Designing a nanobody against a DUF7674 protein

The nanobody covers a mostly helical surface of the DUF7674 domain-containing protein from Leucobacter viscericola, where alanines and larger nonpolar residues lie among several acidic side chains and a lysine.

Target sequence, possibly one domain of the protein: MRLPDDNDFIAPEDDAFIPPEDNEFCIALVKAVPALAPLMKKHLEMEEGELLSYMFLSEVARWAEENALTNTEDVRLVIDALNEGLETGEGDVPNLIAVGFGESPGLKGAVIPLLTGELREWYDYDSGITSTPPRLRSQ

Starting nanobody: EVQLQASGGGLVQAGGSLRLSCAASRSNFRPPYMGWYRQAPGKQRELVASIFGARITKYPDSVKGRFAISRDNAENTVYLQMNSLKPEDTAVYYCNTPVGYGRDFWGQGTQVTVSS

Here is the predicted structure of the unmutated complex.
Amino acid sequence: MRLPDDNDFIAPEDDAFIPPEDNEFCIALVKAVPALAPLMKKHLEMEEGELLSYMFLSEVARWAEENALTNTEDVRLVIDALNEGLETGEGDVPNLIAVGFGESPGLKGAVIPLLTGELREWYDYDSGITSTPPRLRSQ
Amino acid sequence: EVQLQASGGGLVQAGGSLRLSCAASRSNFRPPYMGWYRQAPGKQRELVASIFGARITKYPDSVKGRFAISRDNAENTVYLQMNSLKPEDTAVYYCNTPVGYGRDFWGQGTQVTVSS
């Protein structure tokens, strides 16, 4: 399906462009995992109402590390949702997850054993345990 | 501008079943989260099922085990299977997806009436 011209917007060559599907994914993630609502509220307050999706997922990674032992079921739900995004996400969403969450320096301790599926494969690649990245879903 | 269309409601006897469908006006609209809500007269709208992606589902205790949400990725349609219906399930049912933080996009509702 070819998108309309306004949906084909090509941002200037600055690094500030964030694809709309990335913001939609982050909003949906918080809806699916209400424990993340305070984190999203703080993110929006610090960023003057802007959702910076790659930064937000890095914040989710730090949150997951901090909550891995005390709120394990919520962290598992986040991990499951991120794996759903890697499998079924549109457009930039798989890259958002692999880079924003998967490359986060926040993934360094208690959360690591909870990583499953393709998300764990991205962690293994980003940390140097494996040398070949998982294949990104293309569309 | 996306319009969500809920359908499949009707009159059914207690113990019966219905399946509701939620379809978007655009065939390429595939939100990561979809929710089914209901509102009975004089009551607040309440969530009765949600799905994230294809398989992460949640239900309140009042319908758990009786209602099942699913998504057909090929048809881009979200379904609500309602079994063992009770008179207290009588309500207008809506499907909804978030389109922005703090704002919800509401679909048109479908009436479900369960007679005793």
């Amino acid at each position: 399906m070819r998108l309309p011209d306004d949906n084909d917007f090509i941002a200037p060559e600055d690094d500030a462009f964030i694809p709309p599907e990335d913001n939609e994914f982050c909003i949906a993630l918080v809806k699916a995992v209400p424990a993340l609502a305070p984190l999203m509220k703080k993110h929006l307050e610090m960023e003057e109402g802007e959702l910076l999706s790659y930064m937000f997922l890095s914040e989710v990674a730090r949150w997951a590390e901090e909550n891995a032992l005390t709120n394990t079921e919520d962290v598992r739900l986040v991990i499951d949702a991120l794996n759903e995004g890697l499998e079924t996400g549109e457009g930039d969403v798989p890259n958002l997850i692999a880079v924003g969450f998967g490359e986060s320096p926040g993934l360094k301790g208690a959360v690591i054993p909870l990583l499953t599926g393709e998300l764990r494969e991205w962690y293994d690649y980003d940390s140097g345990i494996t040398s070949t990245p998982p294949r990104l879903r293309s569309q | 501008e996306v319009q969500l269309q809920a359908s499949g409601g009707g009159l059914v006897q207690a113990g019966g079943s219905l399946r509701l469908s939620c379809a978007a006006s655009r065939s390429n609209f595939r939100p990561p989260y979809m929710g089914w809500y209901r509102q009975a007269p004089g009551k607040q709208r309440e969530l009765v099922a949600s799905i994230f992606g294809a398989r992460i589902t949640k239900y309140p205790d009042s319908v758990k085990g009786r209602f099942a949400i699913s998504r057909d990725n090929a048809e881009n349609t979200v379904y609500l299977q309602m079994n063992s219906l009770k008179p207290e399930d009588t309500a207008v049912y809506y499907c909804n997806t978030p389109v922005g933080y703090g704002r919800d996009f509401w679909g048109q509702g479908t009436q479900v009436t369960v007679s005793s």

Residues are numbered sequentially along each chain, not by an antibody scheme. All structures and binding changes here are computed predictions, and none has been checked by experiment.

At the start, the binder's CDR2 loop sets Phe52 and Ile56 against a patch spanning two target helices, around Ala28, Ala32 and Ala81. In CDR1, Tyr33 rests on target Ala28, Lys31 and Ala32, and in CDR3, Asp104 pairs with target Lys31. Each candidate is made from, and compared with, the best design so far, called the template.

1. Q: What does N28D+R30S+I56K do to the starting design? A: It brings a large predicted loss, and the candidate cannot be placed reliably on the target. In the template's CDR1, Asn28 has no steady contact and Arg30 lies against target Glu90, while Ile56 in CDR2 covers target Asp80, Ala81 and Glu84. Lysine may fit that spot poorly despite the nearby acids, but the three effects cannot be separated.

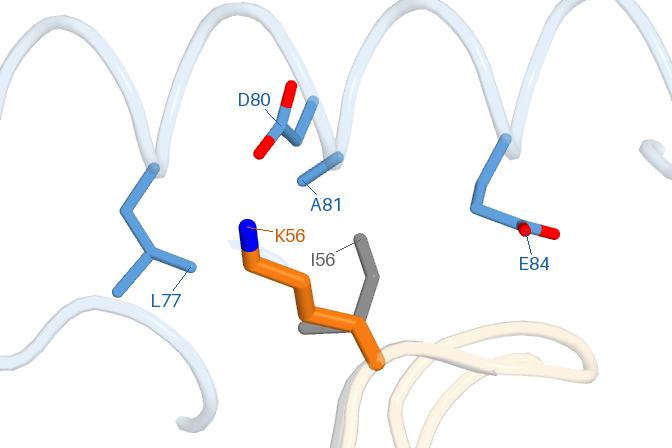
I56K laid onto the template's pose, with the old side chain gray, the new one orange, and target Leu77, Asp80, Ala81 and Glu84 blue. Dashes in these pictures mark polar contacts in a single prediction; the description keeps to bonds found in a majority of the models.

2. Q: How does D104E, which lengthens an acidic CDR3 side chain, fare? A: Predicted binding is about the same, and the template stays. Glu104 keeps the salt bridge to target Lys31, while the pose shifts and binder Arg30 forms another with target Glu90. Either acid seems able to reach the flexible lysine.

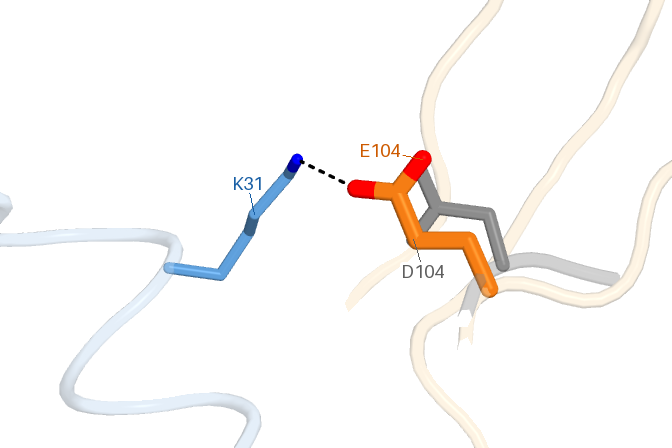
D104E beside target Lys31.

3. Q: What follows when Y101S puts a small polar residue in CDR3? A: A predicted gain follows, and this candidate becomes the template. Tyr101 leans on target Met40 and Leu44, whereas Ser101 has no lasting partner. Binder Arg55 also trades its salt bridge with target Glu87 for one with target Asp80. The ring's contacts appear dispensable, though the contacts alone do not explain why removing it helps.

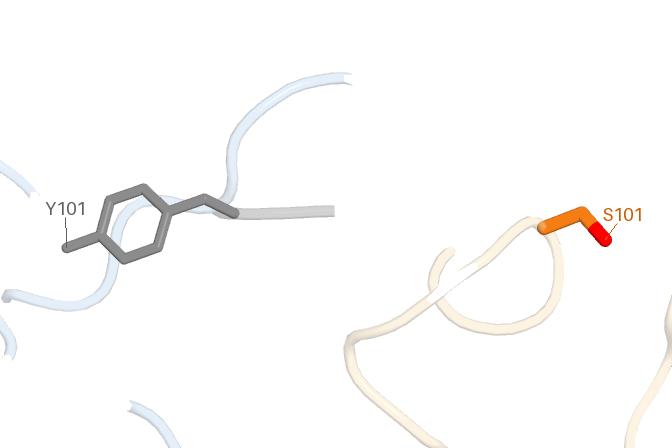
Y101S, with the old binder laid onto the new pose and no target residue near enough to draw.

4. Q: What is the effect of P98L in CDR3? A: The result is a predicted loss, so Pro98 stays. Proline touches target Ile27 and Lys31, and leucine adds target Ala28. The binder shifts, gaining a bridge from Asp104 to target Lys31, but its Tyr33, Phe52 and Arg55 lose contact with target Ala32, Glu84 and Asp80, respectively. In this template, extra local packing may cost more elsewhere than it earns.

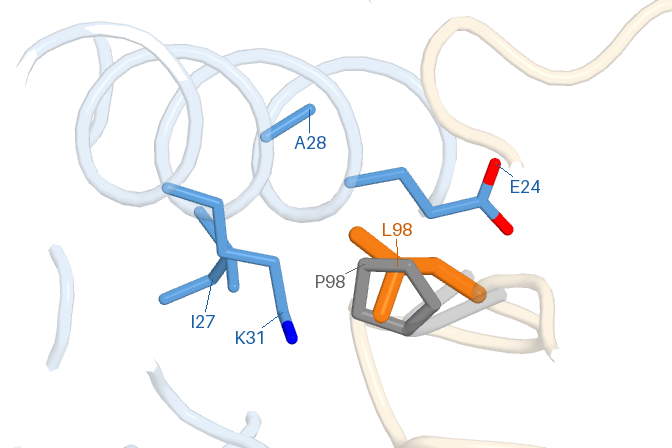
P98L near target Glu24, Ile27, Ala28 and Lys31, with the old binder laid onto the new pose.

5. Q: How does F52I+R55E+R103K compare with the template? A: It shows a large predicted loss, with no dependable pose. Phe52 fills a patch formed by target Phe25, Ala28, Leu29, Ala32, Ala81 and Glu84, and Arg55 pairs with target Asp80 and Glu84. Arg103 in CDR3 only grazes target Ala11 and Pro12. Isoleucine may underfill the patch and Glu55 may repel the acids, although neither is tested alone.

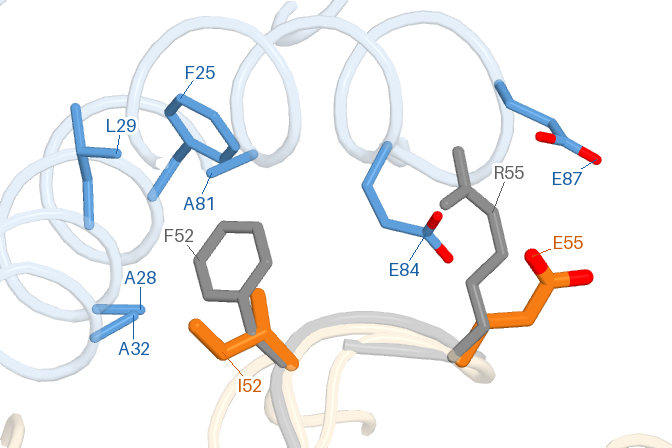
F52I+R55E laid onto the template's pose, near target Phe25, Ala28, Ala81, Glu84 and Glu87.

6. Q: What happens with F52Y+I56L+R103W? A: The predicted loss is large, and no convincing complex emerges. Tyr52 would bring a hydroxyl into the mostly nonpolar patch, and Leu56 would change the branching against target Asp80, Ala81 and Glu84. Trp103 adds bulk at the fringe. The CDR2 site may be sensitive to exact shape, but the tryptophan could also be responsible.

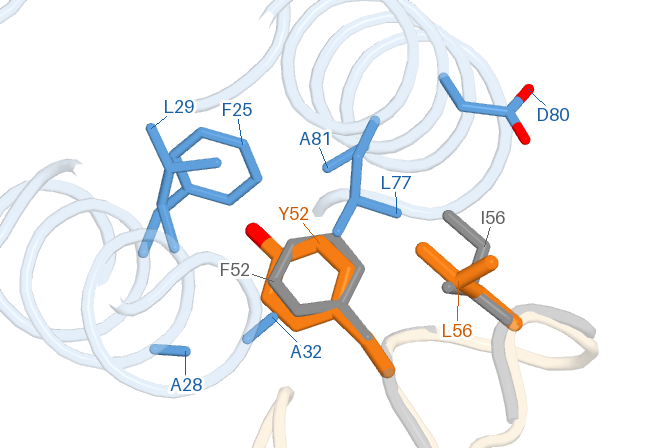
F52Y+I56L laid onto the template's pose, near target Phe25, Leu29, Ala32, Leu77 and Ala81.

7. Q: Where does P98L+S101E, a pair in CDR3, lead? A: It leads to a predicted loss and is set aside. Leu98 again adds target Ala28, and Glu101 reaches target Pro20 where serine had no partner. As the pose moves, Asp104 bridges to target Lys31 and Arg55 switches from target Asp80 to Glu87. Tyr33 leaves target Ala32 and Val99 leaves target Glu24, which may offset the additions.

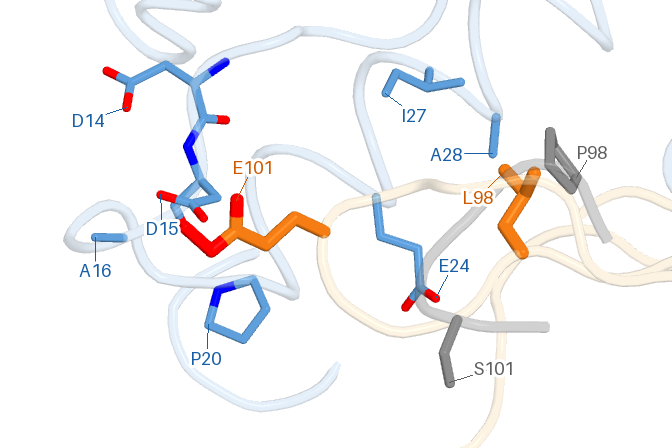
P98L+S101E with target Pro20, Glu24, Ile27 and Ala28.

8. Q: What does P32I change in CDR1? A: It leaves predicted binding roughly level and is not kept. Pro32 sits on target Ala28, whereas Ile32 meets target Phe25, a suitable nonpolar partner. In the shifted pose, Val99 picks up target Ala28 and Arg55 moves from target Asp80 to Glu87, while Tyr33 loses target Ala32 and Pro98 loses target Ile27. These exchanges seem to cancel.

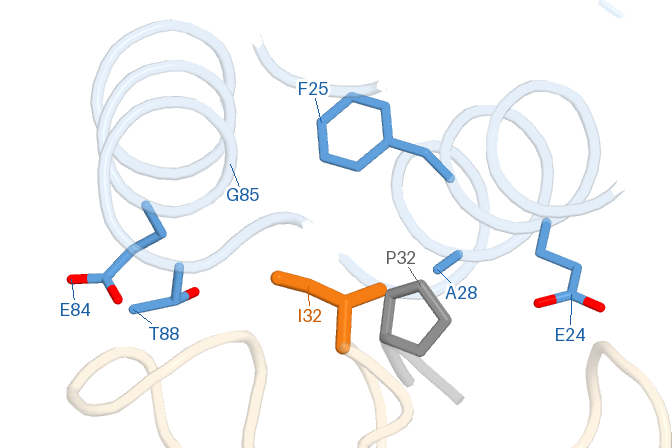
P32I among target Glu24, Phe25, Ala28 and Thr88.

9. Q: How does the binder respond to Y33F+I56E? A: A large loss is predicted, and its placement becomes uncertain. Phe33 lacks the hydroxyl of the tyrosine that lies on target Ala28, Lys31 and Ala32. Glu56 would put a negative charge beside target Asp80 and Glu84. Repulsion is a plausible cause, though the missing hydroxyl may contribute.

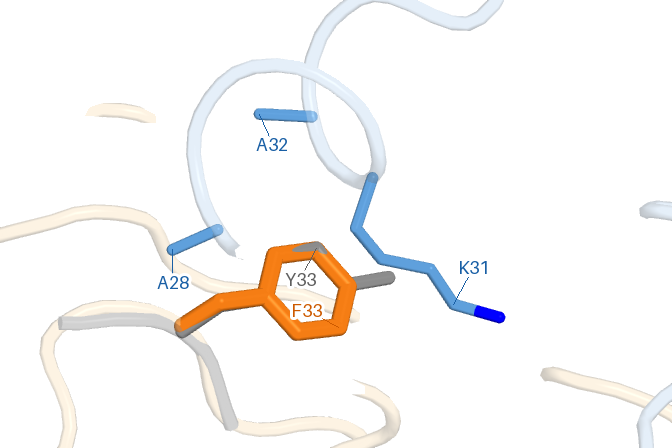
Y33F laid onto the template's pose, beside target Ala28, Lys31 and Ala32.

10. Q: What comes of P32I+K58N+S101E, one mutation in each CDR? A: The combination gives a predicted gain, and all three enter the template. Ile32 trades target Ala28 for Phe25, and Glu101 brushes target Glu24. Where Lys58 only skims target Ala32 and Pro34, Asn58 hydrogen bonds to the backbone of that alanine. Binder Tyr33, Arg55 and Pro98 lose target Ala32, Asp80 and Ile27, respectively. Since P32I alone is neutral, the new hydrogen bond is an attractive explanation, but K58N is not isolated.

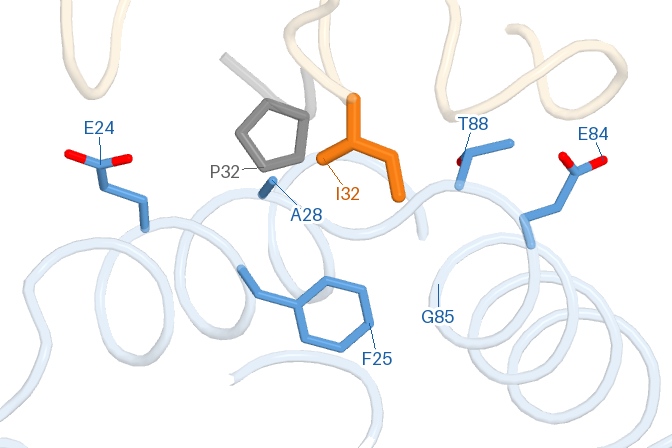
P32I with target Phe25, Ala28, Glu84 and Thr88.

11. Q: What does reversing a CDR3 charge with E101K do? A: It makes no appreciable predicted difference, so Glu101 remains. Both side chains only graze target Glu24, although binder Pro98 loses its contact with target Lys31. Charge probably matters little at so loosely engaged a position.

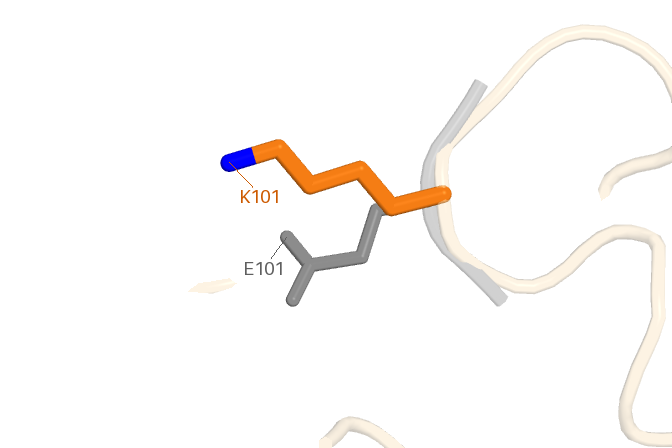
E101K, with no target residue close enough to show.

12. Q: How does R55Y+I56R fare in CDR2? A: It suffers a large predicted loss and has no trustworthy pose. The mutations remove Arg55's salt bridge to target Glu84 and replace the isoleucine nestled against target Leu77, Asp80 and Ala81. A long, charged arginine may suit that partly nonpolar spot badly, but this pair alone cannot assign the blame.

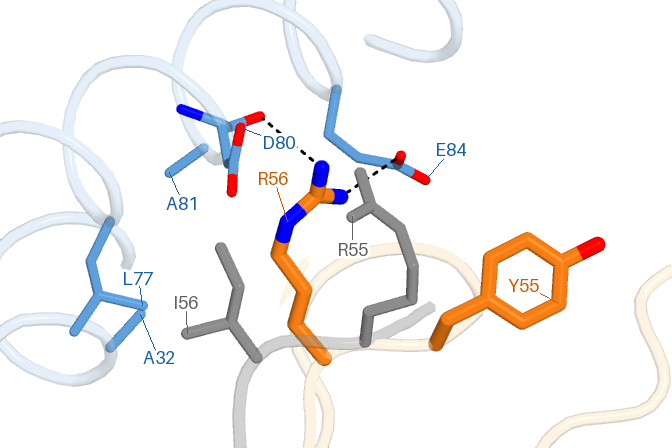
R55Y+I56R near target Leu77, Asp80, Ala81 and Glu84.

13. Q: What is the outcome of I32Q+R55G? A: The outcome is a large predicted loss, with the binding arrangement unresolved. Gln32 puts a polar amide where isoleucine meets target Phe25. Gly55 gives up the bridge to target Glu84 and may make CDR2 more flexible. Either change, or both, could account for the result.

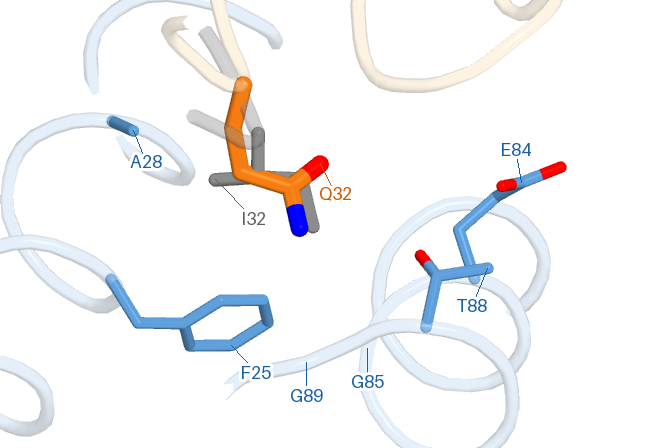
I32Q near target Phe25, Ala28, Glu84 and Thr88.

14. Q: What does Y33H+F52L+Y59H do? A: It produces a large predicted loss, and the binder finds no well-defined position. Tyr59 in CDR2 has no regular target contact, but Tyr33 covers target Ala28 and Lys31, and Phe52 spans the patch between the helices. Smaller residues at those two positions probably cover less surface, though an effect of His59 on the loop cannot be excluded.

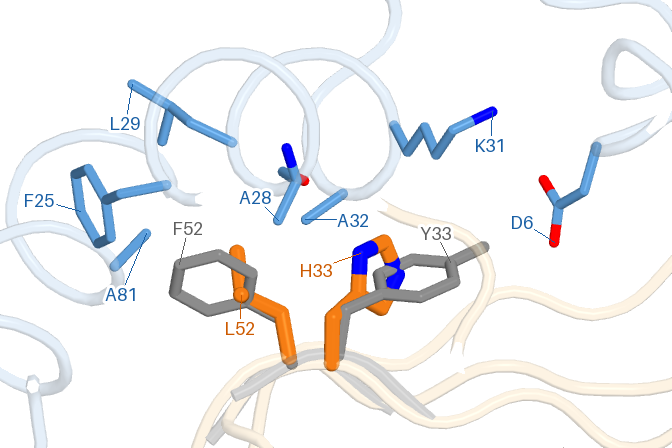
Y33H+F52L laid onto the template's pose, near target Phe25, Ala28, Lys31, Ala32 and Ala81.

15. Q: How does R30Y+A54S compare? A: Predicted binding is essentially unchanged, and neither mutation is kept. Position 30 in CDR1 makes only glancing contact with target Glu90 as arginine or tyrosine. Position 54 in CDR2 hydrogen bonds to target Glu84 through its backbone, which serine offers just as alanine does.

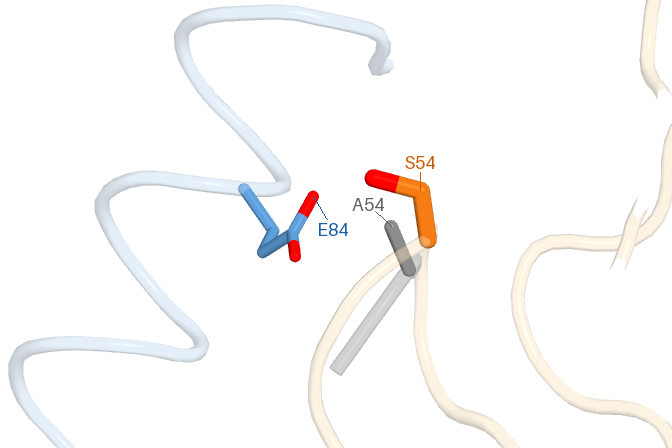
A54S beside target Glu84.

16. Q: What results from R55Y+P98L, spanning CDR2 and CDR3? A: A predicted gain makes this the new template. Tyr55 only brushes target Glu84, with which arginine formed a salt bridge. Pro98 touches target Asp6 and Lys31, while Leu98 lies along target Glu24, Ile27, Ala28 and Lys31. The pose shifts so that Glu101 meets target Pro20 and Asp104 pairs with target Lys31. Meanwhile Ile32 leaves target Phe25, and target Glu84 loses its packing with binder Phe52 and its hydrogen bond with binder Ala54. Because P98L loses in candidates 4 and 7, its value seems to depend on context: replacing Arg55, or the mutations inherited from candidate 10, may let the binder settle toward CDR3.

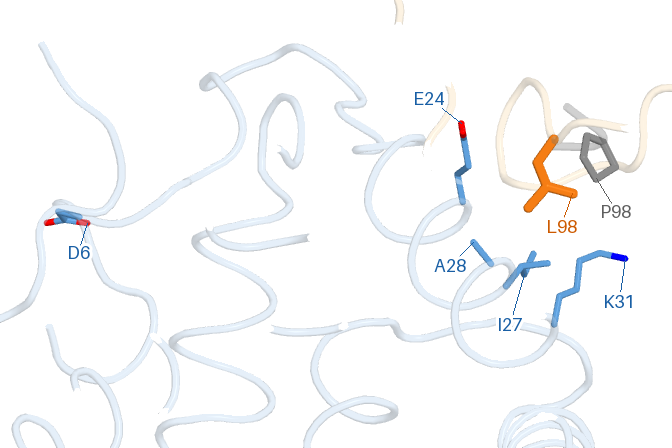
P98L with target Asp6, Glu24, Ile27, Ala28 and Lys31.

17. Q: What happens when G53H+A54H enlarges two CDR2 residues? A: A large loss is predicted, and the template stands. Both original residues lightly touch target Glu84, as does His54. His53 presses against it and hydrogen bonds to target Thr88, and Ile32 gains target Glu24, Phe25 and Ala28. These added contacts do not explain the loss, although strain from replacing a loop glycine is one possibility.

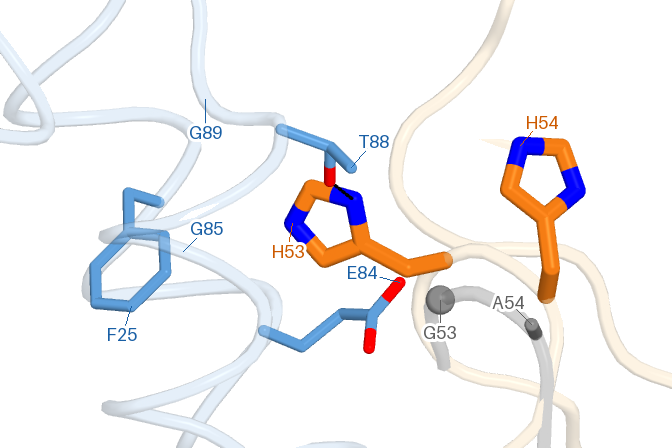
G53H+A54H near target Phe25, Glu84, Gly85 and Thr88.

The best design overall is candidate 16, which carries P32I+R55Y+K58N+P98L+Y101E relative to the start. It shows a large predicted gain over the starting nanobody, and its interface is modelled with moderate confidence.

Final sequence: EVQLQASGGGLVQAGGSLRLSCAASRSNFRPIYMGWYRQAPGKQRELVASIFGAYITNYPDSVKGRFAISRDNAENTVYLQMNSLKPEDTAVYYCNTLVGEGRDFWGQGTQVTVSS

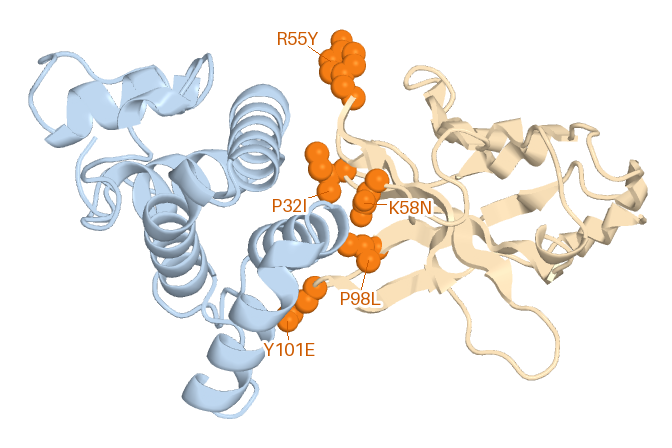
The whole final complex, with the target pale blue, the binder pale orange and side chains that differ from the start as orange spheres.

Against this target, the predictions favor a nonpolar core in CDR2, with Phe52 on target Phe25, Ala28, Ala32 and Ala81, and Ile56 on target Asp80 and Ala81. They also favor surrounding target Lys31 with the ring of Tyr33, a hydrogen bond from framework Tyr37 and an acid at binder position 104. Leu98 extends the packing along the target helix, but is favored only in the design that also has Ile32, Tyr55 and Asn58, the last now resting on target Pro34. At binder position 101, serine is preferred to the original tyrosine, and either charge is tolerated where compared.

The predictions argue against a charge of either sign at binder position 56, against replacing Phe52 or Tyr33, and against histidines at both 53 and 54, although each warning rests on combined mutations. Overall, they favor preserving the fit of the nonpolar core and judging mutations in context over simply adding contacts.